# Editing a nanobody against a Halobacillus DUF664 protein

Target, a DUF664 domain-containing protein from Halobacillus, possibly a single domain of it: MALIFYEVESEKAFTSKIGELVWMMNHVRSVTVEEVRYLTVEALDQREDGGNSIGALLLHTAAIEYVHQVISFEHRDLNEKEAEQWGAALTLGEDAAEAIHSRPASFYIKQLEDVRSGTLERLKEKGDEWLFEQRTWPNGLVHNPYYLWFHVMEDEINHRGQIRALVRKSKSMN

Starting nanobody (VHH), 114 residues: QVQLVETGGGLVQPGGSLRLSCTASGFTFGVYPATWYRQAPGKQRELVAVISPGGGTTNYTDSVRGRFTISRDNTKNMVYLQMNSLKPEDTAVYYCNVGSADSWGQGTQVTVSS

Backbone model:
């Protein structure tokens, strides 16, 4: 059994609150990766009628994190090239089903790792005060980078529940 | 830019129901919270309902709580407002907005006859 730590602490190389956020993000990610690491291509591609595959949900997780890099660090939405690269994964549904399939678990895990590496490099440049920088969306709703990065974890945890349901269904059909 | 199209309005009797739909353009729809606003004649546009990006958290202005339900489908870039137990006071043009949109759609007229 792998040793699991349940004491949130600030990850090194980051300021106090950012380091705690990084710890939580990495913990959530480690659980996600362990759910999928040994799945076959067939299991990763399996979907219920009208649903999303595990592969699509994993790439969605990477895409959501990437978009939050752009929004939170660069104060913009995706450009056309970025939308072309990530659009199917962001939207999910039939576009994802058509575009995202026939890849091993190592492909999805590498996408998650590559995006996370970019996140961590950018977070190292920030102090805790950045997390509380007040921002307002055009529709008048107030938020901050802390909410944005909490939401990245929230989205991953939610989709991990969907992934777990698909994994159970795949095993019961064997 | 994000384009917004509201549909589903109409004339309905008090106590009736309507379902509004909003179509939004773009690939980042699911990243932003979505809102419904309404504007009655001679009044300011007011927030009616909010839904979180993932759809798990909703909130409502007090006058519609328990009667209206906001929902979304991120795979179709859709936001909905189910309106039940309609009252004459609900008569307004209804607008949706998504956190990334900096302009309004045409809106959809809801008229509840007294």
């Amino acid at each position: 059994m792998a040793l699991i730590f349940y004491e949130v602490e600030s990850e090194k190389a980051f300021t106090s609150k950012i380091g705690e956020l990084v710890w939580m993000m990495n913990h959530v990610r480690s659980v996600t990766v362990e759910e999928v690491r040994y799945l076959t291509v067939e299991a990763l591609d399996q979907r219920e009628d009208g649903g999303n595959s595990i592969g699509a949900l994993l790439l969605h997780t990477a895409a959501i994190e990437y978009v939050h890099q752009v929004i939170s660090f660069e104060h913009r939405d995706l450009n056309e090239k970025e939308a072309e690269q990530w659009g199917a994964a962001l939207t999910l549904g039939e576009d994802a089903a058509e575009a995202i399939h026939s890849r091993p678990a190592s492909f999805y895990i590498k996408q998650l790792e590559d995006v996370r590496s970019g996140t961590l490099e950018r977070l190292k440049e920030k102090g805790d005060e950045w997390l509380f920088e007040q921002r307002t969306w055009p529709n008048g709703l107030v938020h901050n980078p802390y909410y944005l990065w909490f939401h990245v974890m929230e989205d991953e945890i939610n989709h991990r529940g969907q992934i777990r349901a698909l994994v159970r269904k795949s095993k019961s059909m064997n | 830019q994000v384009q917004l199209v509201e549909t589903g309005g109409g004339l309905v009797q008090p106590g009736g129901s309507l379902r509004l739909s909003c179509t939004a353009s773009g690939f980042t729809f699911g990243v932003y919270p979505a809102t419904w606003y309404r504007q009655a004649p001679g009044k300011q546009r007011e927030l009616v309902a909010v839904i979180s990006p993932g759809g798990g958290t909703t909130n409502y202005t007090d006058s519609v709580r328990g009667r209206f339900t906001i929902s979304r489908d991120n795979t179709k870039n859709m936001v909905y407002l189910q309106m039940n137990s309609l009252k004459p006071e609900d008569t307004a043009v209804y607008y949706c907005n998504v956190g990334s949109a900096d302009s309004w759609g045409q809106g959809t007229q809801v008229t509840v006859s007294s």

The site on the target combines helical residues (including V67, I71, A83, G87, L90, Y147 and H151), a loop carrying D77 and L78, and the strand and loop segment from W137 to L141. Numbering runs sequentially along each chain and follows no antibody scheme.

All structures and binding effects here are computed, not measured, and may be mistaken. Each step edits the parent, meaning the best design so far. Edited residues belong to the binder, and their contact partners belong to the target.

## Step 1: P53→E

P53, in CDR2, rests against target H151. The P53→E variant is predicted to be a stronger binder than the starting design and becomes the parent. E53 keeps the H151 contact, packs against Y147 and forms a hydrogen bond with it. The likely benefit is reach: glutamate extends a carboxylate toward the tyrosine hydroxyl, which a proline ring cannot do.

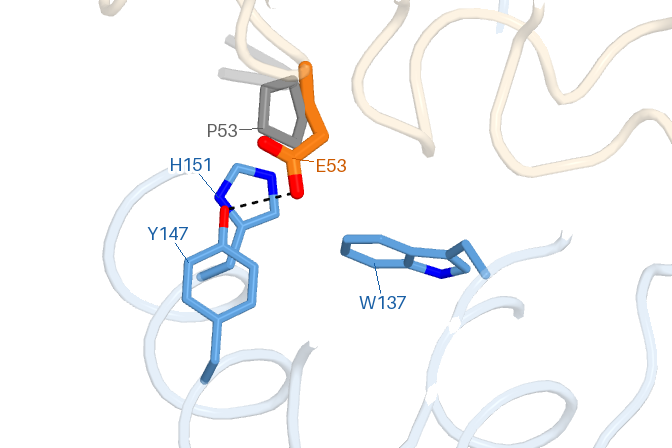
P53→E near target W137, Y147 and H151, with the old side chain gray, the new one orange and target residues blue. Dashes in these pictures mark polar contacts in a single prediction; the text follows the consensus of the predictions, so the two can differ.

## Step 2: V31→Y and E53→R

V31, in CDR1, packs against target V67, while E53 contacts Y147 and H151. With both edits, predicted affinity worsens sharply, and the parent stays. The variant has no reliable pose. Tyrosine may crowd the helix, and arginine reverses the charge at 53, but their effects cannot be separated.

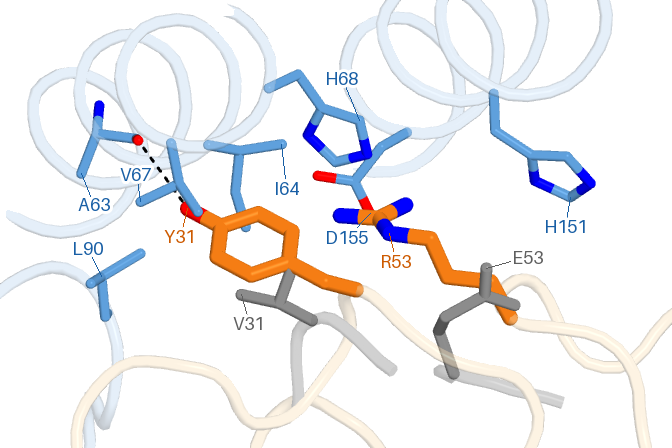
V31→Y and E53→R with target A63, I64, V67, H68, L90, H151 and D155.

## Step 3: N97→Y

N97, in CDR3, lies against target N139. The modelled affinity of N97→Y comes out behind the parent's, so the edit is dropped. Y97 touches both P138 and N139, and binder T35 and Y37 gain contacts with N139. However, binder Y32 loses its hydrogen bond and packing with D77, and the P33 backbone loses its bond to N139. The ring seems to make room for itself at the expense of CDR1.

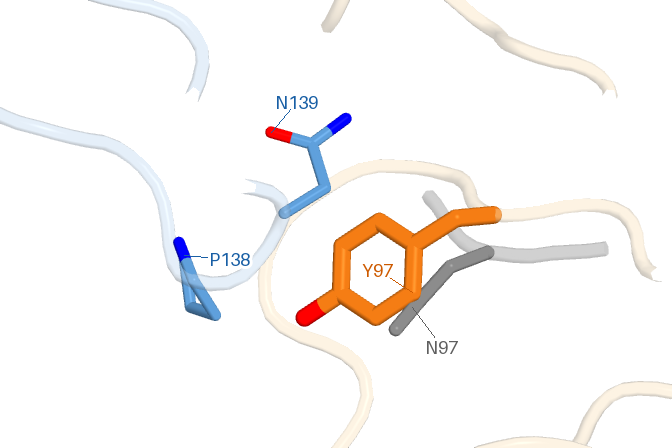
N97→Y beside target P138 and N139.

## Step 4: E53→T

This edit puts a short, branched side chain where E53 bonds to Y147 and leans on H151. What follows is a large predicted impairment of binding, and E53 stays. No dependable pose emerges. Threonine is probably too short to replace the carboxylate. That is only a partial explanation, since the original proline supports a pose without the bond.

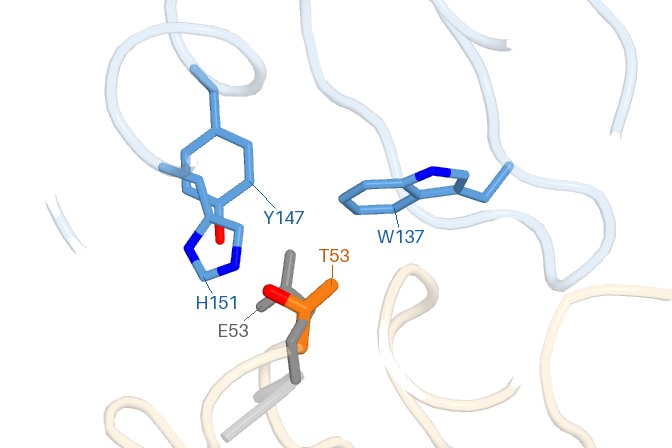
E53→T with target W137, Y147 and H151.

## Step 5: Y32→R and T35→V

In CDR1, Y32 packs against target I71, D77 and W137 and hydrogen bonds to D77, while T35 touches L141. The variant is expected to be a weaker binder than the parent and is set aside. R32 retains I71 and W137 and makes a salt bridge with D77, and V35 touches N139 and L141. The charge pair may be a poor trade for an aromatic ring between hydrophobic residues, or the lost threonine hydroxyl may matter.

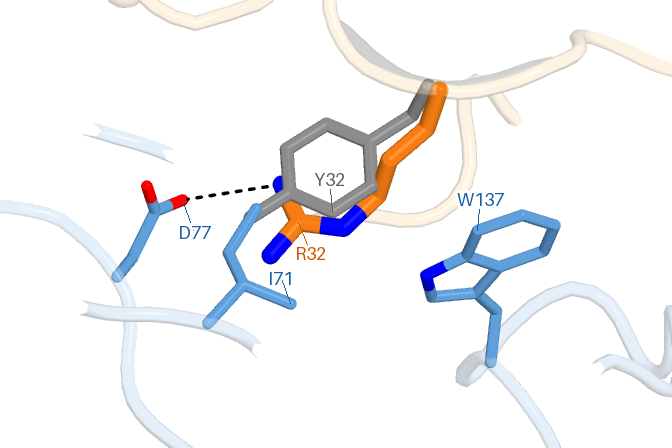
Y32→R, one of the two edits, with target I71, D77 and W137.

## Step 6: S100→H

S100, in CDR3, only grazes target D77 and P138. Predicted affinity worsens with histidine, and the parent is kept. H100 packs against D77, and CDR1 rearranges its contacts. Binder F27 leaves G87, T28 trades packing on D77 and L78 for a backbone hydrogen bond to D77, and V31 picks up H68 and I71. The larger side chain may compete with CDR1 for room around D77.

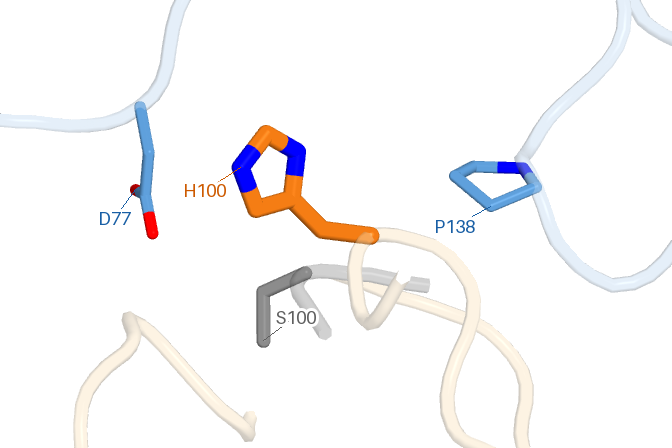
S100→H near target D77 and P138.

## Step 7: G99→Y and A101→L

In CDR3, G99 skims target W137, P138 and N139, and A101 brushes P138. The pair comes out far behind the parent in computed affinity and is discarded. Y99 reaches D77, L101 reaches N139, and the CDR1 contacts change as in step 6. The added bulk may fit poorly so close to the target's loops, though neither edit can be singled out.

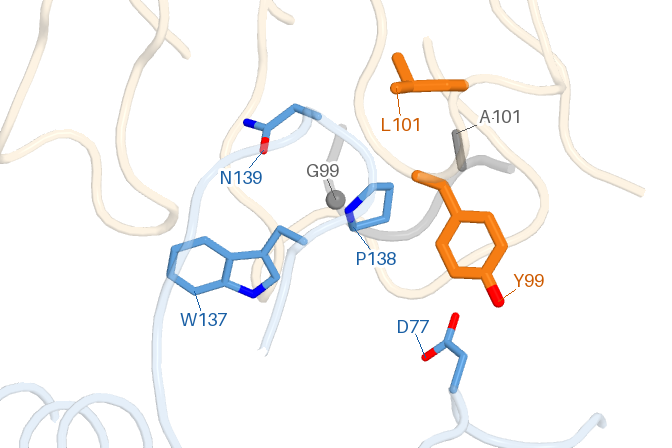
G99→Y and A101→L with target D77, W137, P138 and N139.

## Step 8: V98→N

V98, in CDR3, has only a glancing contact with target N139. The edit has essentially no net effect on predicted binding, and the parent stays. N98 is just as peripheral, and binder T35 gains packing against N139. This position appears to accept a polar side chain of similar size.

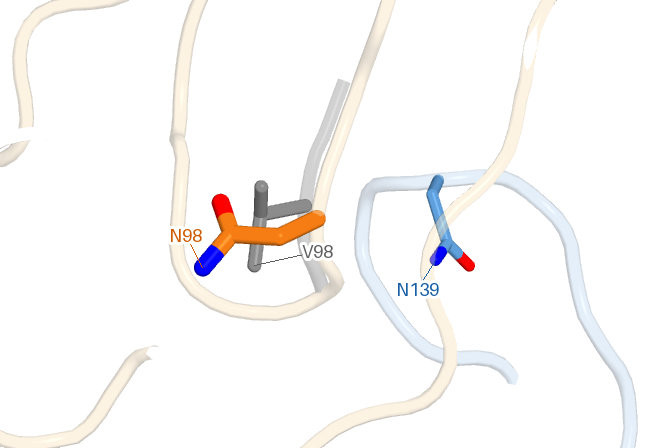
V98→N beside target N139.

## Step 9: F27→D and P33→I

In CDR1, F27 sits against target G87. P33 packs against W137 and L141, and its backbone hydrogen bonds to N139. The variant is predicted to be a much weaker binder than the parent and is not kept. Its placement on the target is uncertain. Aspartate may suit the nonpolar helix surface poorly, and removing proline may loosen the loop, so either edit could be responsible.

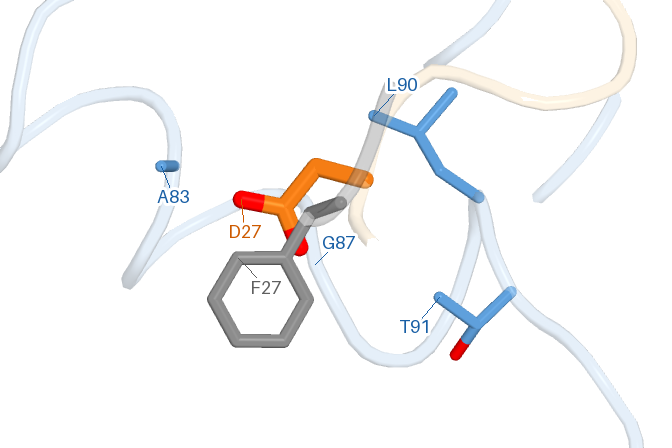
F27→D, one of the two edits, with target A83, G87, L90 and T91.

## Step 10: P33→N and A34→N

P33 lies on target W137 and L141, and neighbouring A34 just reaches N139. With asparagine at both positions, modelled affinity falls steeply, and the parent stands. No convincing complex forms. An amide is plausibly a poor partner for tryptophan and leucine. Position 34 usually points into a nanobody's core, so a polar group there could also disturb the fold.

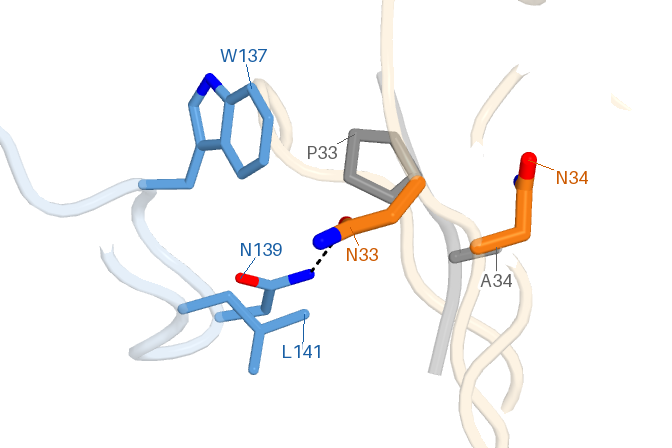
P33→N and A34→N with target W137, N139 and L141.

## Step 11: V50→R and G99→N

V50, in CDR2, packs against target L141, and G99 lies lightly along W137 to N139. Expected affinity comes out far behind the parent's, and both edits are dropped. The model cannot place this variant reliably. A charge against leucine and a new side chain at 99 are both plausible causes.

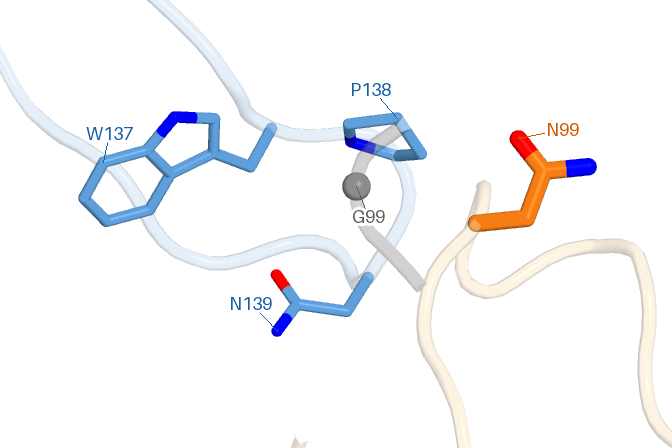
G99→N, one of the two edits, with target W137, P138 and N139.

## Step 12: G99→D

Here G99, with its faint contacts to W137, P138 and N139, is edited alone. Predicted binding is severely impaired, so glycine stays. There is no trustworthy pose. Charge repulsion from target D77 may contribute, but uncharged replacements also fare badly in their paired steps. A broader inference is that the loop needs glycine's small size or backbone freedom.

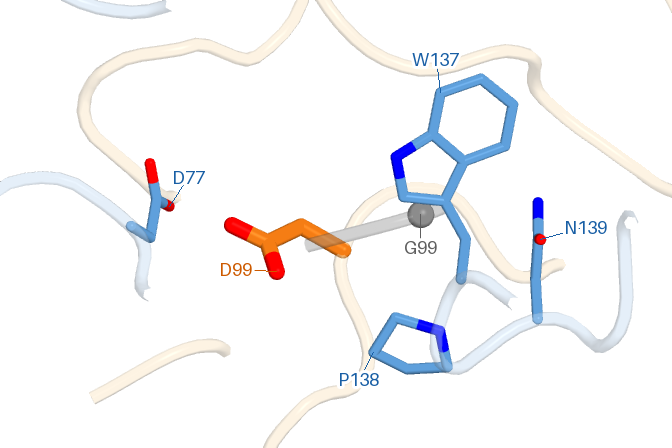
G99→D laid onto the parent's pose, with target D77, W137, P138 and N139.

## Step 13: A34→V and V98→Y

A34 and V98 each make marginal contact with target N139. The variant is computed to be a far weaker binder than the parent and is set aside. V34 has no consistent target contact, and Y98 remains marginal. These contacts do not explain the drop, which may reflect crowding within the nanobody.

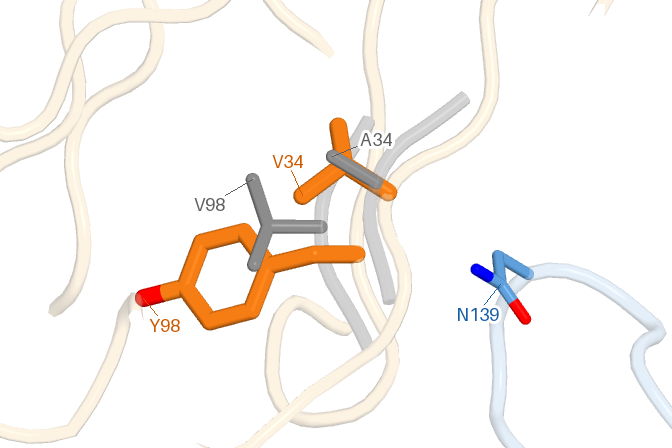
A34→V and V98→Y near target N139.

## Step 14: A101→P

A101 sits at the edge of the interface, brushing target P138. Predicted affinity worsens with proline, and alanine is retained. P101 touches P138 just as lightly. Binder F27 and T28 shift their contacts as in step 6, and V31 gains H68. Proline may restrict the CDR3 backbone unfavorably, but the contacts give no clear cause.

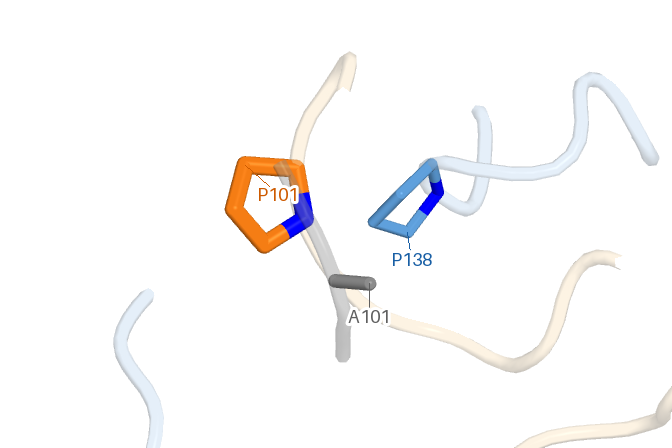
A101→P beside target P138.

## Step 15: N97→I and V98→T

N97 packs against target N139, which V98 only grazes. The variant comes out ahead in predicted affinity and becomes the parent. I97 keeps the packing and adds a backbone hydrogen bond to N139, while T98 stays peripheral. Both residues are β-branched and may steady the extended backbone at the base of CDR3, although neither is tested alone.

Binder T28 gains V67, L90 and a backbone bond to D77 while giving up packing on D77 and L78, and F27 leaves G87. Much of this shift also appears in steps 6, 7 and 14, so it does not by itself decide an outcome.

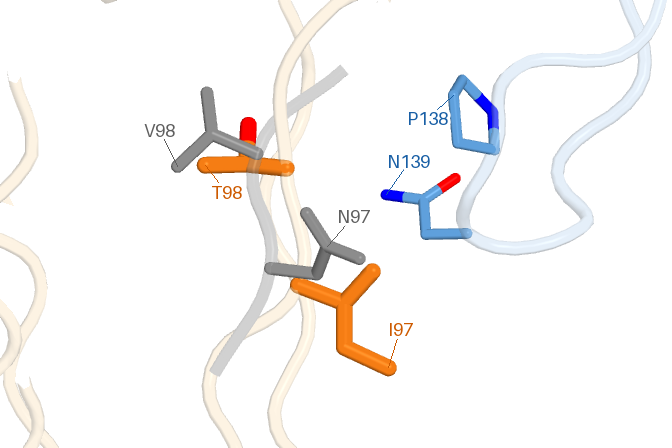
N97→I and V98→T with target P138 and N139.

## Step 16: F27→K and G30→V

In the current parent, F27 only grazes target D77, and G30, also in CDR1, has no lasting contact. Together the edits enhance predicted binding, and both are carried forward. K27 lies against A83 and G87, and V30 packs against L90. Binder T28 gives up L90 and its backbone bond to D77 and packs on D77 and L78 again, while T35 swaps packing on N139 for a hydrogen bond. Lysine's aliphatic stem and valine's methyl groups probably cover the nonpolar helix face better, but the credit belongs to the pair.

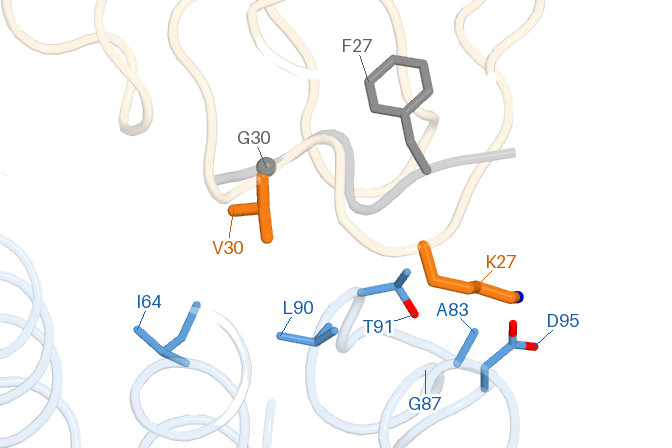
F27→K and G30→V, with the old binder laid onto the new pose, near target I64, A83, G87, L90, T91 and D95.

## Step 17: P33→A and G99→R

P33 still packs against W137 and L141 and bonds to N139 through its backbone, with G99 lightly touching the same segment. The variant is predicted to be a much weaker binder than the parent, which is kept. No credible pose is found. Lost proline packing or added bulk at 99 could each account for this.

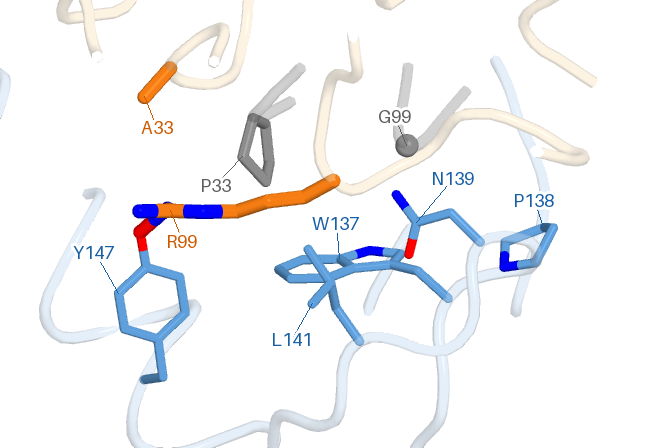
P33→A and G99→R with target W137, P138, N139, L141 and Y147.

## The resulting design

The best design overall comes from step 16 and carries F27→K, G30→V, P53→E, N97→I and V98→T. It is predicted to bind far better than the starting nanobody, and its interface is modelled with confidence.

Final sequence: QVQLVETGGGLVQPGGSLRLSCTASGKTFVVYPATWYRQAPGKQRELVAVISEGGGTTNYTDSVRGRFTISRDNTKNMVYLQMNSLKPEDTAVYYCITGSADSWGQGTQVTVSS

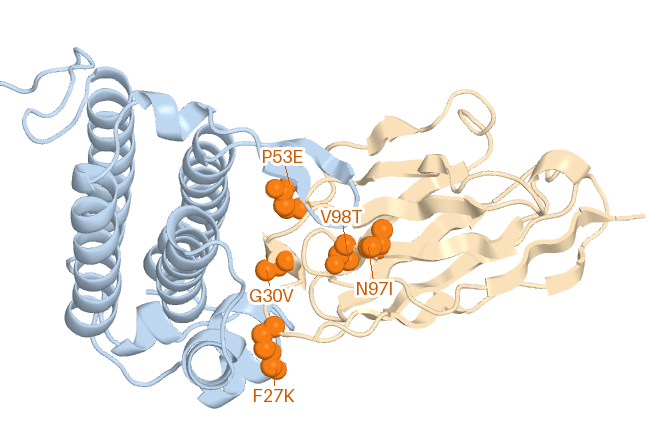
The final complex, with the target pale blue, the binder pale orange and side chains that differ from the start as orange spheres.

## What this target wants from a binder

The predictions favor an interface led by CDR1. Binder K27, V30 and V31 offer aliphatic surface to the target's helices at A83, G87, L90 and V67. T28 and Y32 hydrogen bond to D77, with the Y32 ring also packing against I71 and W137.

Around target W137 to L141, the favored designs use compact side chains and hydrogen bonds. Binder P33, T35 and V50 cover L141, I97 meets N139, and T35, framework Y37 and the P33 backbone bond to N139. At position 53, glutamate is the favored residue of those tried, reaching Y147 and H151.

The predictions argue against threonine at 53, tyrosine at 97, histidine at 100, proline at 101 and aspartate at 99. Every variant that replaces G99, P33 or A34 fares far worse, so all three are best left alone, though the evidence for P33 and A34 comes only from paired edits. Position 98 appears to tolerate small polar residues. Extra contacts from bulky CDR3 side chains bring no predicted gain in any variant tried.